The target is an ABC transporter ATP-binding protein from Gammaproteobacteria, or possibly one domain of it. Its site consists of an exposed strand edge and a largely hydrophobic helical surface beside it.

Target sequence: MPSPFLEIIELADGTVALRRPDEEGKPLLTIEFSEEARDFLQGNYVEVAKAMISTGMQMAGQIMEEDPDLEFDEHRVLH

The binder is a 73-residue miniprotein that meets this site with its third strand, its helix and the loop between them.

Starting sequence: MSKEKRRYRLEMEREEDDGSVEYIVRFYAEDENGKSPTPLAIFRFPFEESFSPALVLRIARRFAFPLLAALAA

Backbone model:
Amino acid sequence: MPSPFLEIIELADGTVALRRPDEEGKPLLTIEFSEEARDFLQGNYVEVAKAMISTGMQMAGQIMEEDPDLEFDEHRVLH
Amino acid sequence: MSKEKRRYRLEMEREEDDGSVEYIVRFYAEDENGKSPTPLAIFRFPFEESFSPALVLRIARRFAFPLLAALAA
């Protein structure tokens, strides 16, 4: 059963992952920063990654609202 | 570090596996000499196959906004 919510975690190598907390271990989304990027962002890179995920999820919801006929679009046959 | 001359480039790659789709977006710094040899960040996110590439790109650009803002500061 999929979890009703997602969690954001930081891996040992500094990769930030979005995953379900319910045991899968496989992330749904990962963001890897280079050492140069982490040094530039300093201690804020995790917060930046969280903002990236939040912004992307909010935008995805807005795009779905702007195109409310997704079920209707399935009849268009995208080929 | 001055951001006035720096550009940023996103490159998106689509991978399909068993009806699942994963998009890999690499964020590069770019200046007069070209894009950086390695990405500053790599975003991996799954999308359903029914999503158009244009929709995915719009979402991926939004993922980059906070990073762009932080680098501009």
């Amino acid at each position: 059963m999929p979890s009703p919510f997602l969690e954001i975690i930081e891996l040992a190598d500094g990769t930030v992952a979005l995953r379900r907390p319910d045991e899968e271990g496989k992330p749904l989304l990962t963001i890897e920063f280079s050492e140069e990027a982490r040094d530039f962002l300093q201690g804020n890179y995790v917060e930046v990654a969280k903002a990236m995920i939040s912004t992307g999820m909010q935008m995805a919801g807005q795009i779905m609202e702007e195109d409310p006929d997704l079920e209707f679009d399935e009849h268009r046959v995208l080929h | 570090m001055s951001k006035e001359k720096r550009r940023y480039r996103l490159e998106m790659e689509r991978e399909e596996d068993d009806g699942s789709v994963e998009y890999i977006v690499r964020f590069y710094a770019e200046d007069e000499n070209g894009k950086s040899p390695t990405p500053l960040a790599i975003f991996r996110f799954p999308f359903e196959e029914s999503f158009s590439p244009a929709l995915v790109l719009r979402i991926a650009r939004r993922f980059a906004f906070p990073l762009l803002a932080a680098l501009a500061a």

All structures and effects on binding described here are computed, and none has been tested by experiment. Each trial makes one or more swaps in the baseline, the best design up to that point.

## Trial 1: Met12 and Phe63

The binder's Met12 goes to Val and Phe63 to Met. Met12, on the first strand, has no lasting contact with the target, while Phe63, on the helix, lies against target Leu29, Met52, Ile53 and Gly56. Given these swaps, the model would expect improved binding, and both enter the baseline.

Met63 keeps target Met52 and Gly56. Nearby, binder Ile59 picks up target Met59, and binder Arg58 leaves target Ile63. A flexible side chain may let the helix settle better than a rigid ring does, though a contribution from Val12 cannot be excluded.

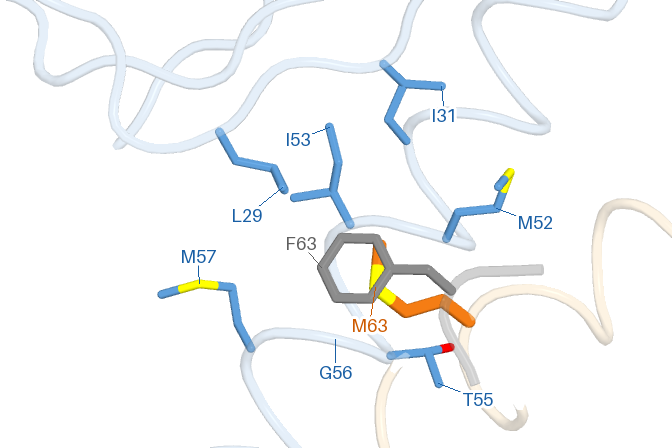
Phe63 to Met, with the old side chain in gray, the new in orange, and target residues including Leu29, Met52 and Gly56 in blue. Each close-up shows one of several predicted models, with close polar atoms joined by dashes; the text counts only contacts that most of the models share.

## Trial 2: Pro46

Binder Pro46, just past the third strand and resting on target Leu28, goes to Arg. In silico, this should raise affinity, and it is carried forward.

The pose shifts, and Arg46 forms a backbone hydrogen bond with target Leu28 while touching both Leu28 and Lys26. Binder Met63 also reaches target Leu29. Proline has no amide hydrogen to donate, so replacing it probably extends the strand pairing, enough to outweigh the like charge of Lys26.

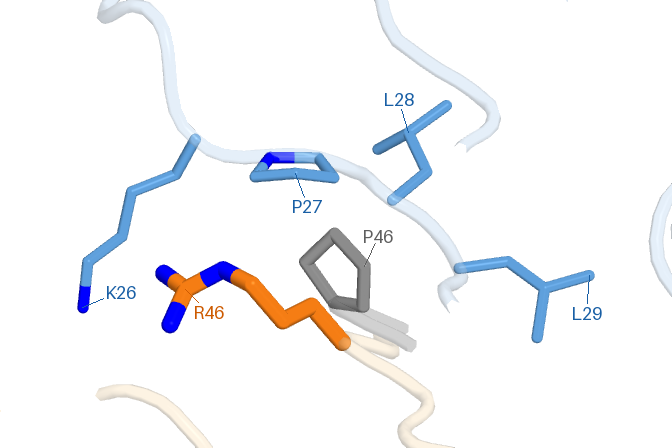
Pro46 to Arg, beside target Lys26, Pro27, Leu28 and Leu29.

## Trial 3: Glu11, Arg44 and Phe51

The binder swaps are Glu11 to Asp, Arg44 to Pro and Phe51 to Tyr. Glu11 is off the interface, Arg44 pairs its backbone with target Thr30, and Phe51, in the loop, touches target Met64. With the binder so modified, predicted affinity falls sharply, and the baseline stays.

No reliable bound arrangement emerges, so there are no contacts to read. I suspect Pro44, since proline removes a backbone donor and distorts strands, but the swaps are not separated.

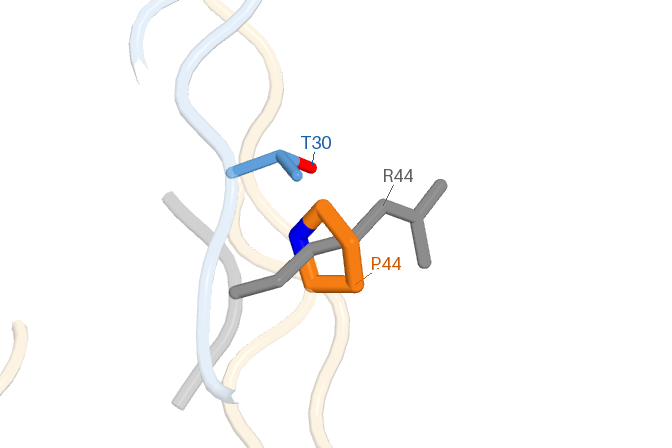
Arg44 to Pro, with target Thr30.

## Trial 4: Glu49

Binder Glu49, a loop residue with no regular partner on the target, goes to Arg. The predicted effect is about neutral for binding, and the swap is not kept.

Arg49 reaches target Met64, but a flexible side chain at the rim may gain too little from such a contact to matter.

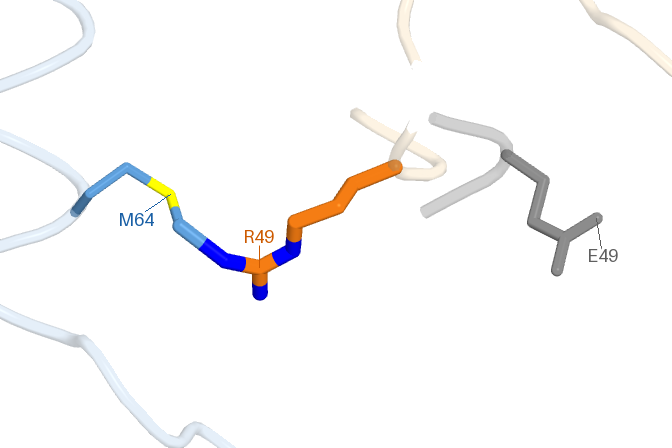
Glu49 to Arg near target Met64, with the old binder laid onto the new pose.

## Trial 5: Ile42

Here the swap is Ile42 to His, in the binder's third strand, where the backbone pairs with target Glu32. Modelled binding is greatly diminished, so Ile42 stays.

The contacts do not explain this. His42 keeps the backbone bond and adds packing and a hydrogen bond to Glu32, and new contacts appear elsewhere, including binder Thr38 with target Glu36. Perhaps the beta-branched, hydrophobic isoleucine supports the binder's own sheet in a way histidine cannot.

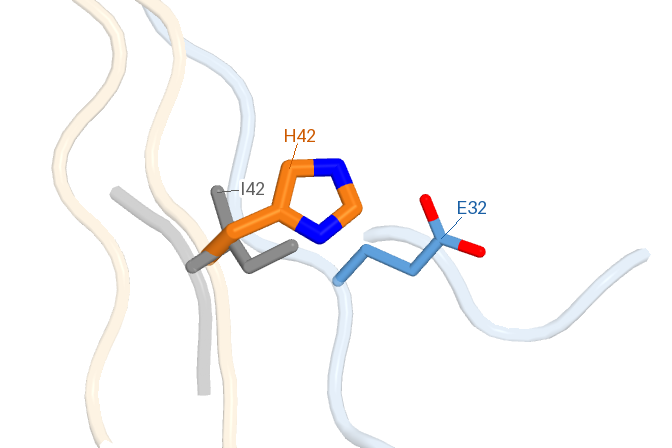
Ile42 to His, opposite target Glu32.

## Trial 6: Arg9, Arg44 and Ser52

Binder Arg9 goes to Gln, Arg44 to Asn and Ser52 to Asn. Arg9 has no target partner, Arg44 pairs with target Thr30, and Ser52, in the loop, makes a backbone hydrogen bond to target Glu71. These substitutions reduce predicted affinity and are dropped.

Asn44 keeps the pairing and adds a hydrogen bond to Thr30, whereas Asn52 loses Glu71. That loss could be the cost, as could asparagine's modest preference for strands.

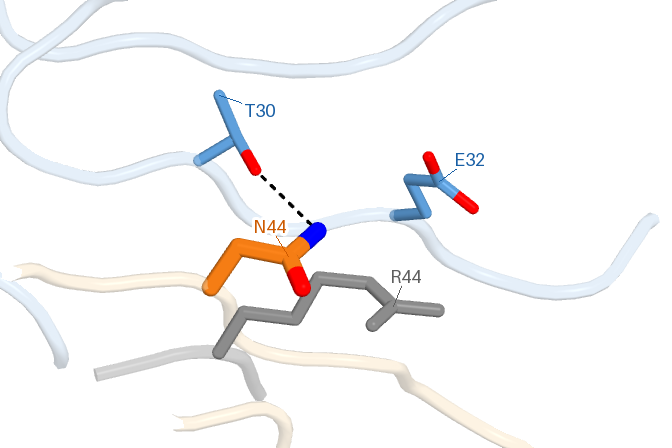
Arg44 to Asn, with target Thr30 and Glu32.

## Trial 7: Phe45 and Ser50

Binder Phe45, which packs against target Leu29 from the third strand, goes to Tyr, and Ser50, which grazes target Glu71, goes to Glu. Given this pair, the model would expect essentially unaltered binding, and the baseline stands.

Tyr45 still sits on Leu29, and Glu50 makes no lasting contact. The ring presumably does the same job with or without a hydroxyl.

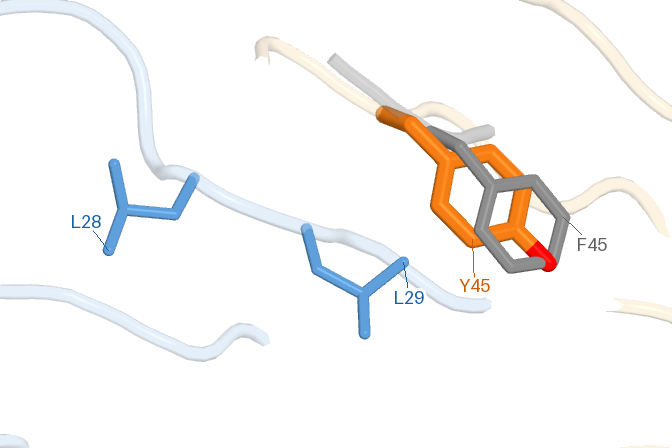
Phe45 to Tyr, beside target Leu28 and Leu29.

## Trial 8: Phe51 and Ala70

Binder Phe51 goes to Leu and Ala70 to Ile. Phe51 rests on target Met64, while Ala70, late in the helix, only brushes target Phe40, Leu41 and Val48. In silico, the pair should lower affinity, and neither is kept.

Ile70 now packs against those same residues, but Leu51 loses hold of the target. Giving up the aromatic contact may cost more than the added packing returns, although Ile70 could itself be too bulky.

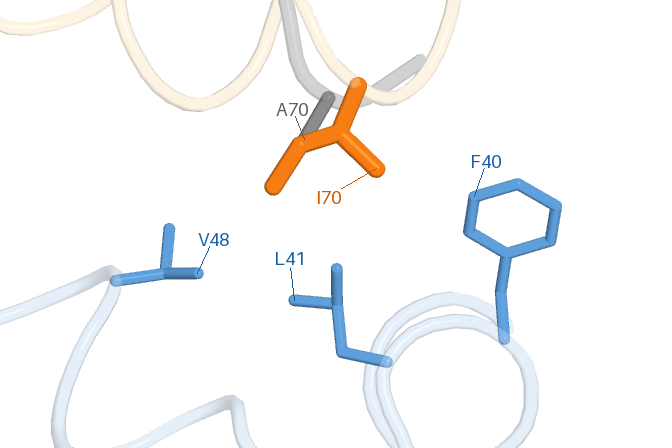
Ala70 to Ile among target Phe40, Leu41 and Val48, with the old binder laid onto the new pose.

## Trial 9: Glu49 and Ser50

In the binder's loop, Glu49 goes to Gln and Ser50 to Pro. The former has no stable contact, and the latter lightly touches target Glu71. Through these changes, computed affinity holds about steady, and the baseline is retained.

Gln49 just reaches target Met64, and Pro50 has no partner. Neither side chain seems to bear much of the interface.

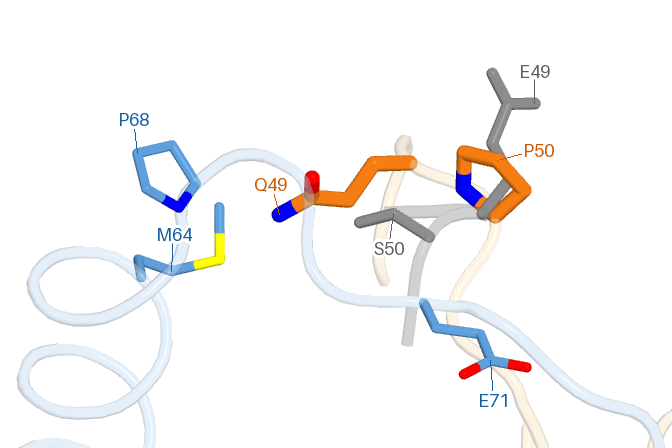
Glu49 to Gln and Ser50 to Pro, near target Met64, Pro68 and Glu71.

## Trial 10: Leu55 and Pro66

Both swaps are in the binder's helix: Leu55 to Ala, against target Ile63, and Pro66 to Val, against target Ala51 and Met52. The predicted effect is favorable for binding, and both join the baseline.

Ala55 still touches Ile63, and Val66 adds target Thr55 to the proline's contacts. Binder Phe47 gains target Met57, binder Phe51 gains target Ala60, and binder Arg58 forms a salt bridge with target Glu66, while contacts at target Ala37 and Val48 are lost. Removing a proline may regularize the helix, and trimming the leucine may let it sit closer. Either could account for the gain.

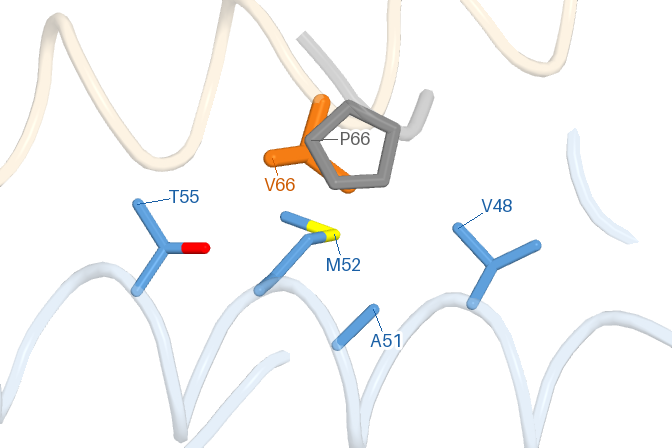
Pro66 to Val, with target Val48, Ala51, Met52 and Thr55.

## Trial 11: Phe43 and Arg44

Here binder Phe43 goes to Tyr and Arg44 to Gln. Phe43 lies against target Ile31 and Met52, and Arg44 pairs with target Thr30. Binding is predicted to be diminished, and the swaps are set aside.

Both positions keep their contacts, but binder Met63 loses its contact with target Ile31. A hydroxyl in this hydrophobic cluster would plausibly be hard to satisfy and could disturb its neighbors, though Gln44 may share the blame.

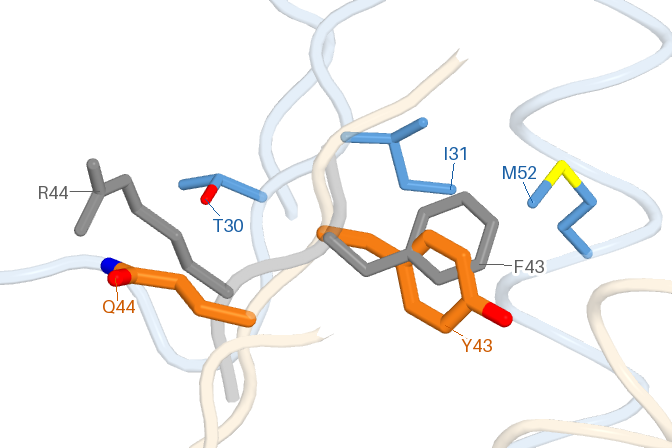
Phe43 to Tyr and Arg44 to Gln, with target Thr30, Ile31 and Met52.

## Trial 12: Glu16, Glu49 and Arg62

Binder Glu16 goes to Asp, Glu49 to Arg and Arg62 to Glu. Glu16 has no target contact, Glu49 touches target Met64 in this baseline, and Arg62, on the helix, lies along target Met59. The substitutions are roughly neutral for predicted affinity and are not adopted.

Arg49 keeps Met64 and hydrogen bonds to the backbone of target Asp67. Glu62 still packs against Met59, which suggests that this contact depends on the side chain's aliphatic stem more than its charge.

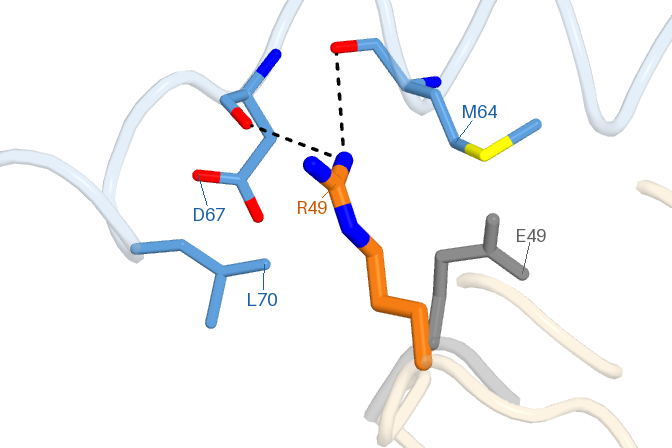
Glu49 to Arg, with target Met64, Asp67 and Leu70.

## Trial 13: Met1 and Glu49

The binder's Met1, which has no target partner, goes to Pro, and Glu49, against target Met64, goes to Arg. Given these swaps, the model would expect much the same binding, so the baseline remains.

Pro1 stays off the interface, and Arg49 only skims target Met64 and Leu70, probably too lightly to count.

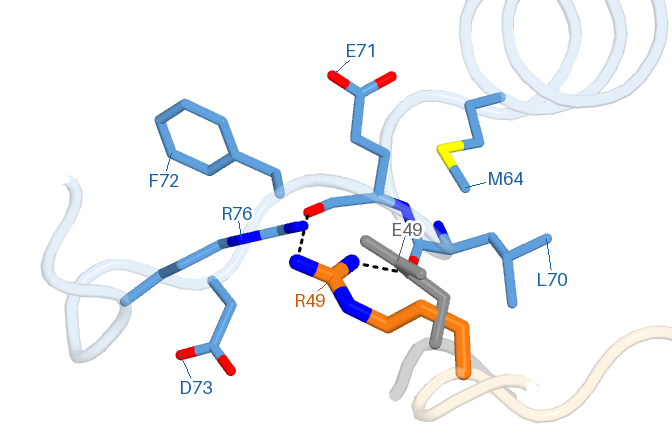
Glu49 to Arg, with target residues including Met64, Leu70 and Glu71.

## Trial 14: Met1 and Leu68

Binder Met1 goes to Pro and Leu68, on the helix, to Met. Neither engages the target consistently. In silico, these swaps should leave affinity about where it is, and they are not kept.

The new residues make no lasting contact either, which likely explains the indifference.

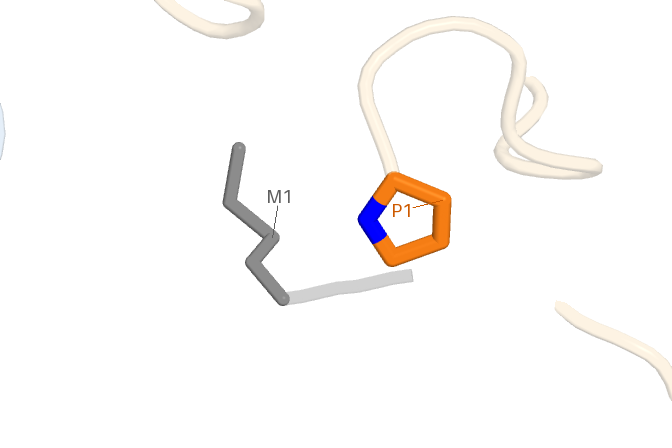
Met1 to Pro, with the old binder laid onto the new pose and no target residue near enough to draw.

## Trial 15: Phe43, Arg46 and Met63

Binder Phe43 goes to Trp, Arg46 to Asp and Met63 to Asn. Phe43 and Met63 share target Ile31 and Met52, with Met63 also covering target Leu29 and Gly56. Arg46 pairs with target Leu28, beside Lys26. With these changes, computed affinity falls steeply, and the baseline is unchanged.

The binder can no longer be placed with confidence. Asp46 might have suited the lysine's charge, but tryptophan may overfill the hydrophobic center while asparagine puts a polar amide into it. Their separate costs are unknown.

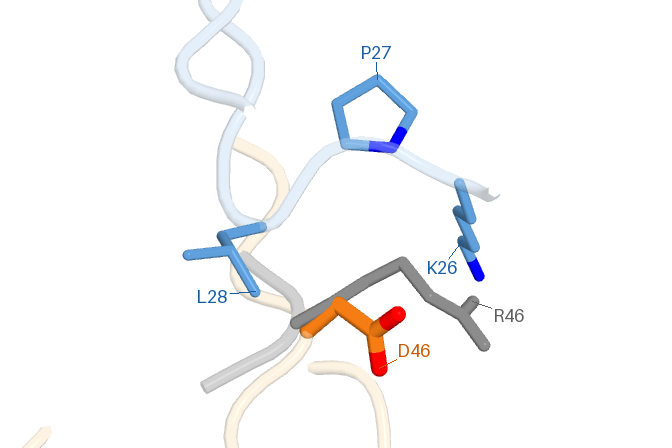
Arg46 to Asp, with target Lys26, Pro27 and Leu28.

## Trial 16: Glu49

Binder Glu49, resting on target Met64, goes to Arg, now alone on this baseline. The expected effect is about neutral for binding, and Glu49 stays.

Arg49 keeps Met64 and forms a salt bridge with target Glu71. An exposed ion pair competes with water, and this arginine's varying partners from trial to trial suggest that none holds it firmly.

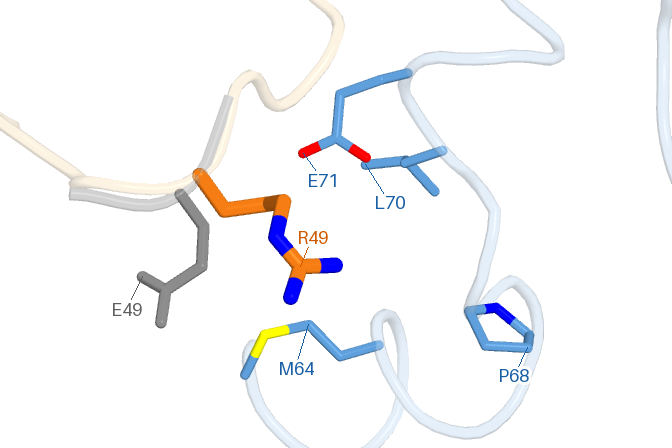
Glu49 to Arg, with target Met64, Pro68, Leu70 and Glu71.

## Trial 17: Arg44 and Phe45

Here binder Arg44, paired with target Thr30, goes to Glu, and Phe45, against target Leu29, goes to Tyr. Modelled binding is largely unaffected, and neither swap is carried forward.

Both contacts persist, though a salt bridge between binder Asp17 and target Lys26 disappears. Tolerance of a charge reversal suggests that position 44 works mainly through its backbone, and that the earlier losses were not simply for want of arginine.

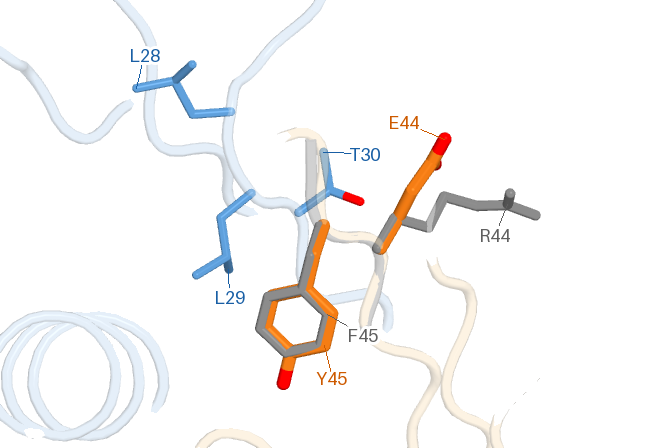
Arg44 to Glu and Phe45 to Tyr, opposite target Leu28, Leu29 and Thr30.

## Trial 18: Glu15, Leu67 and Ala73

Binder Glu15 goes to Arg, Leu67 to Phe and Ala73 to Gln. Only Leu67, on the helix, touches the target, at Phe33 and Met52. The substitutions enhance predicted affinity, and all are kept.

Phe67 retains those contacts and adds target Ala37, while binder Leu40 gains target Glu36. The larger ring may fill the space between the target's strand and helices more fully. Arg15 and Gln73 have no target partners, but indirect effects remain possible.

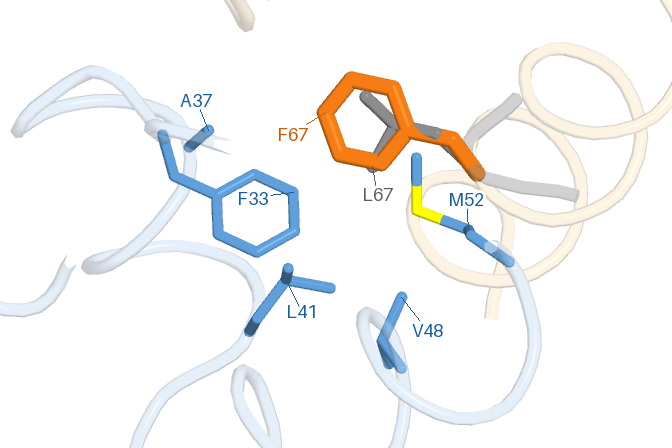
Leu67 to Phe, among target Phe33, Ala37, Leu41, Val48 and Met52.

## What the target wants

The best design comes from trial 18 and carries Val12, Arg15, Arg46, Ala55, Met63, Val66, Phe67 and Gln73. It is predicted to bind far better than the start, with a confidently modelled interface.

Final sequence: MSKEKRRYRLEVERREDDGSVEYIVRFYAEDENGKSPTPLAIFRFRFEESFSPAAVLRIARRMAFVFLAALAQ

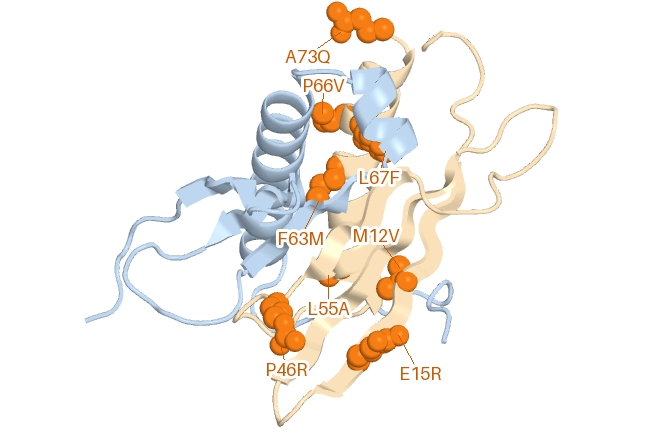
The final complex, with the target in pale blue, the binder in pale orange, and side chains that differ from the start as orange spheres.

The predictions favor a binder strand whose positions 40, 42, 44 and 46 pair backbone to backbone with target Ser34, Glu32, Thr30 and Leu28. Isoleucine is much preferred to histidine at 42, position 44 accepts either charge, and proline is best avoided at 44 and 46.

They also favor a hydrophobic center around target Ile31, Phe33 and Met52, supplied by binder Phe43, Met63, Val66 and Phe67, with a proline-free helix. On the flanks, an aromatic ring at binder position 45 covers target Leu29, and binder Phe51, Ala55 and Ile59 lie along the target helix, where binder Arg58 meets target Glu66.

Designs that add polar groups at binder positions 43 or 63, or replace Phe51, are predicted to fare worse, though always in company with other swaps. Changes of charge at 49, 50 and 62 make little computed difference, and extra polar contacts at the rim appear to be no substitute for backbone pairing and well-fitted nonpolar packing.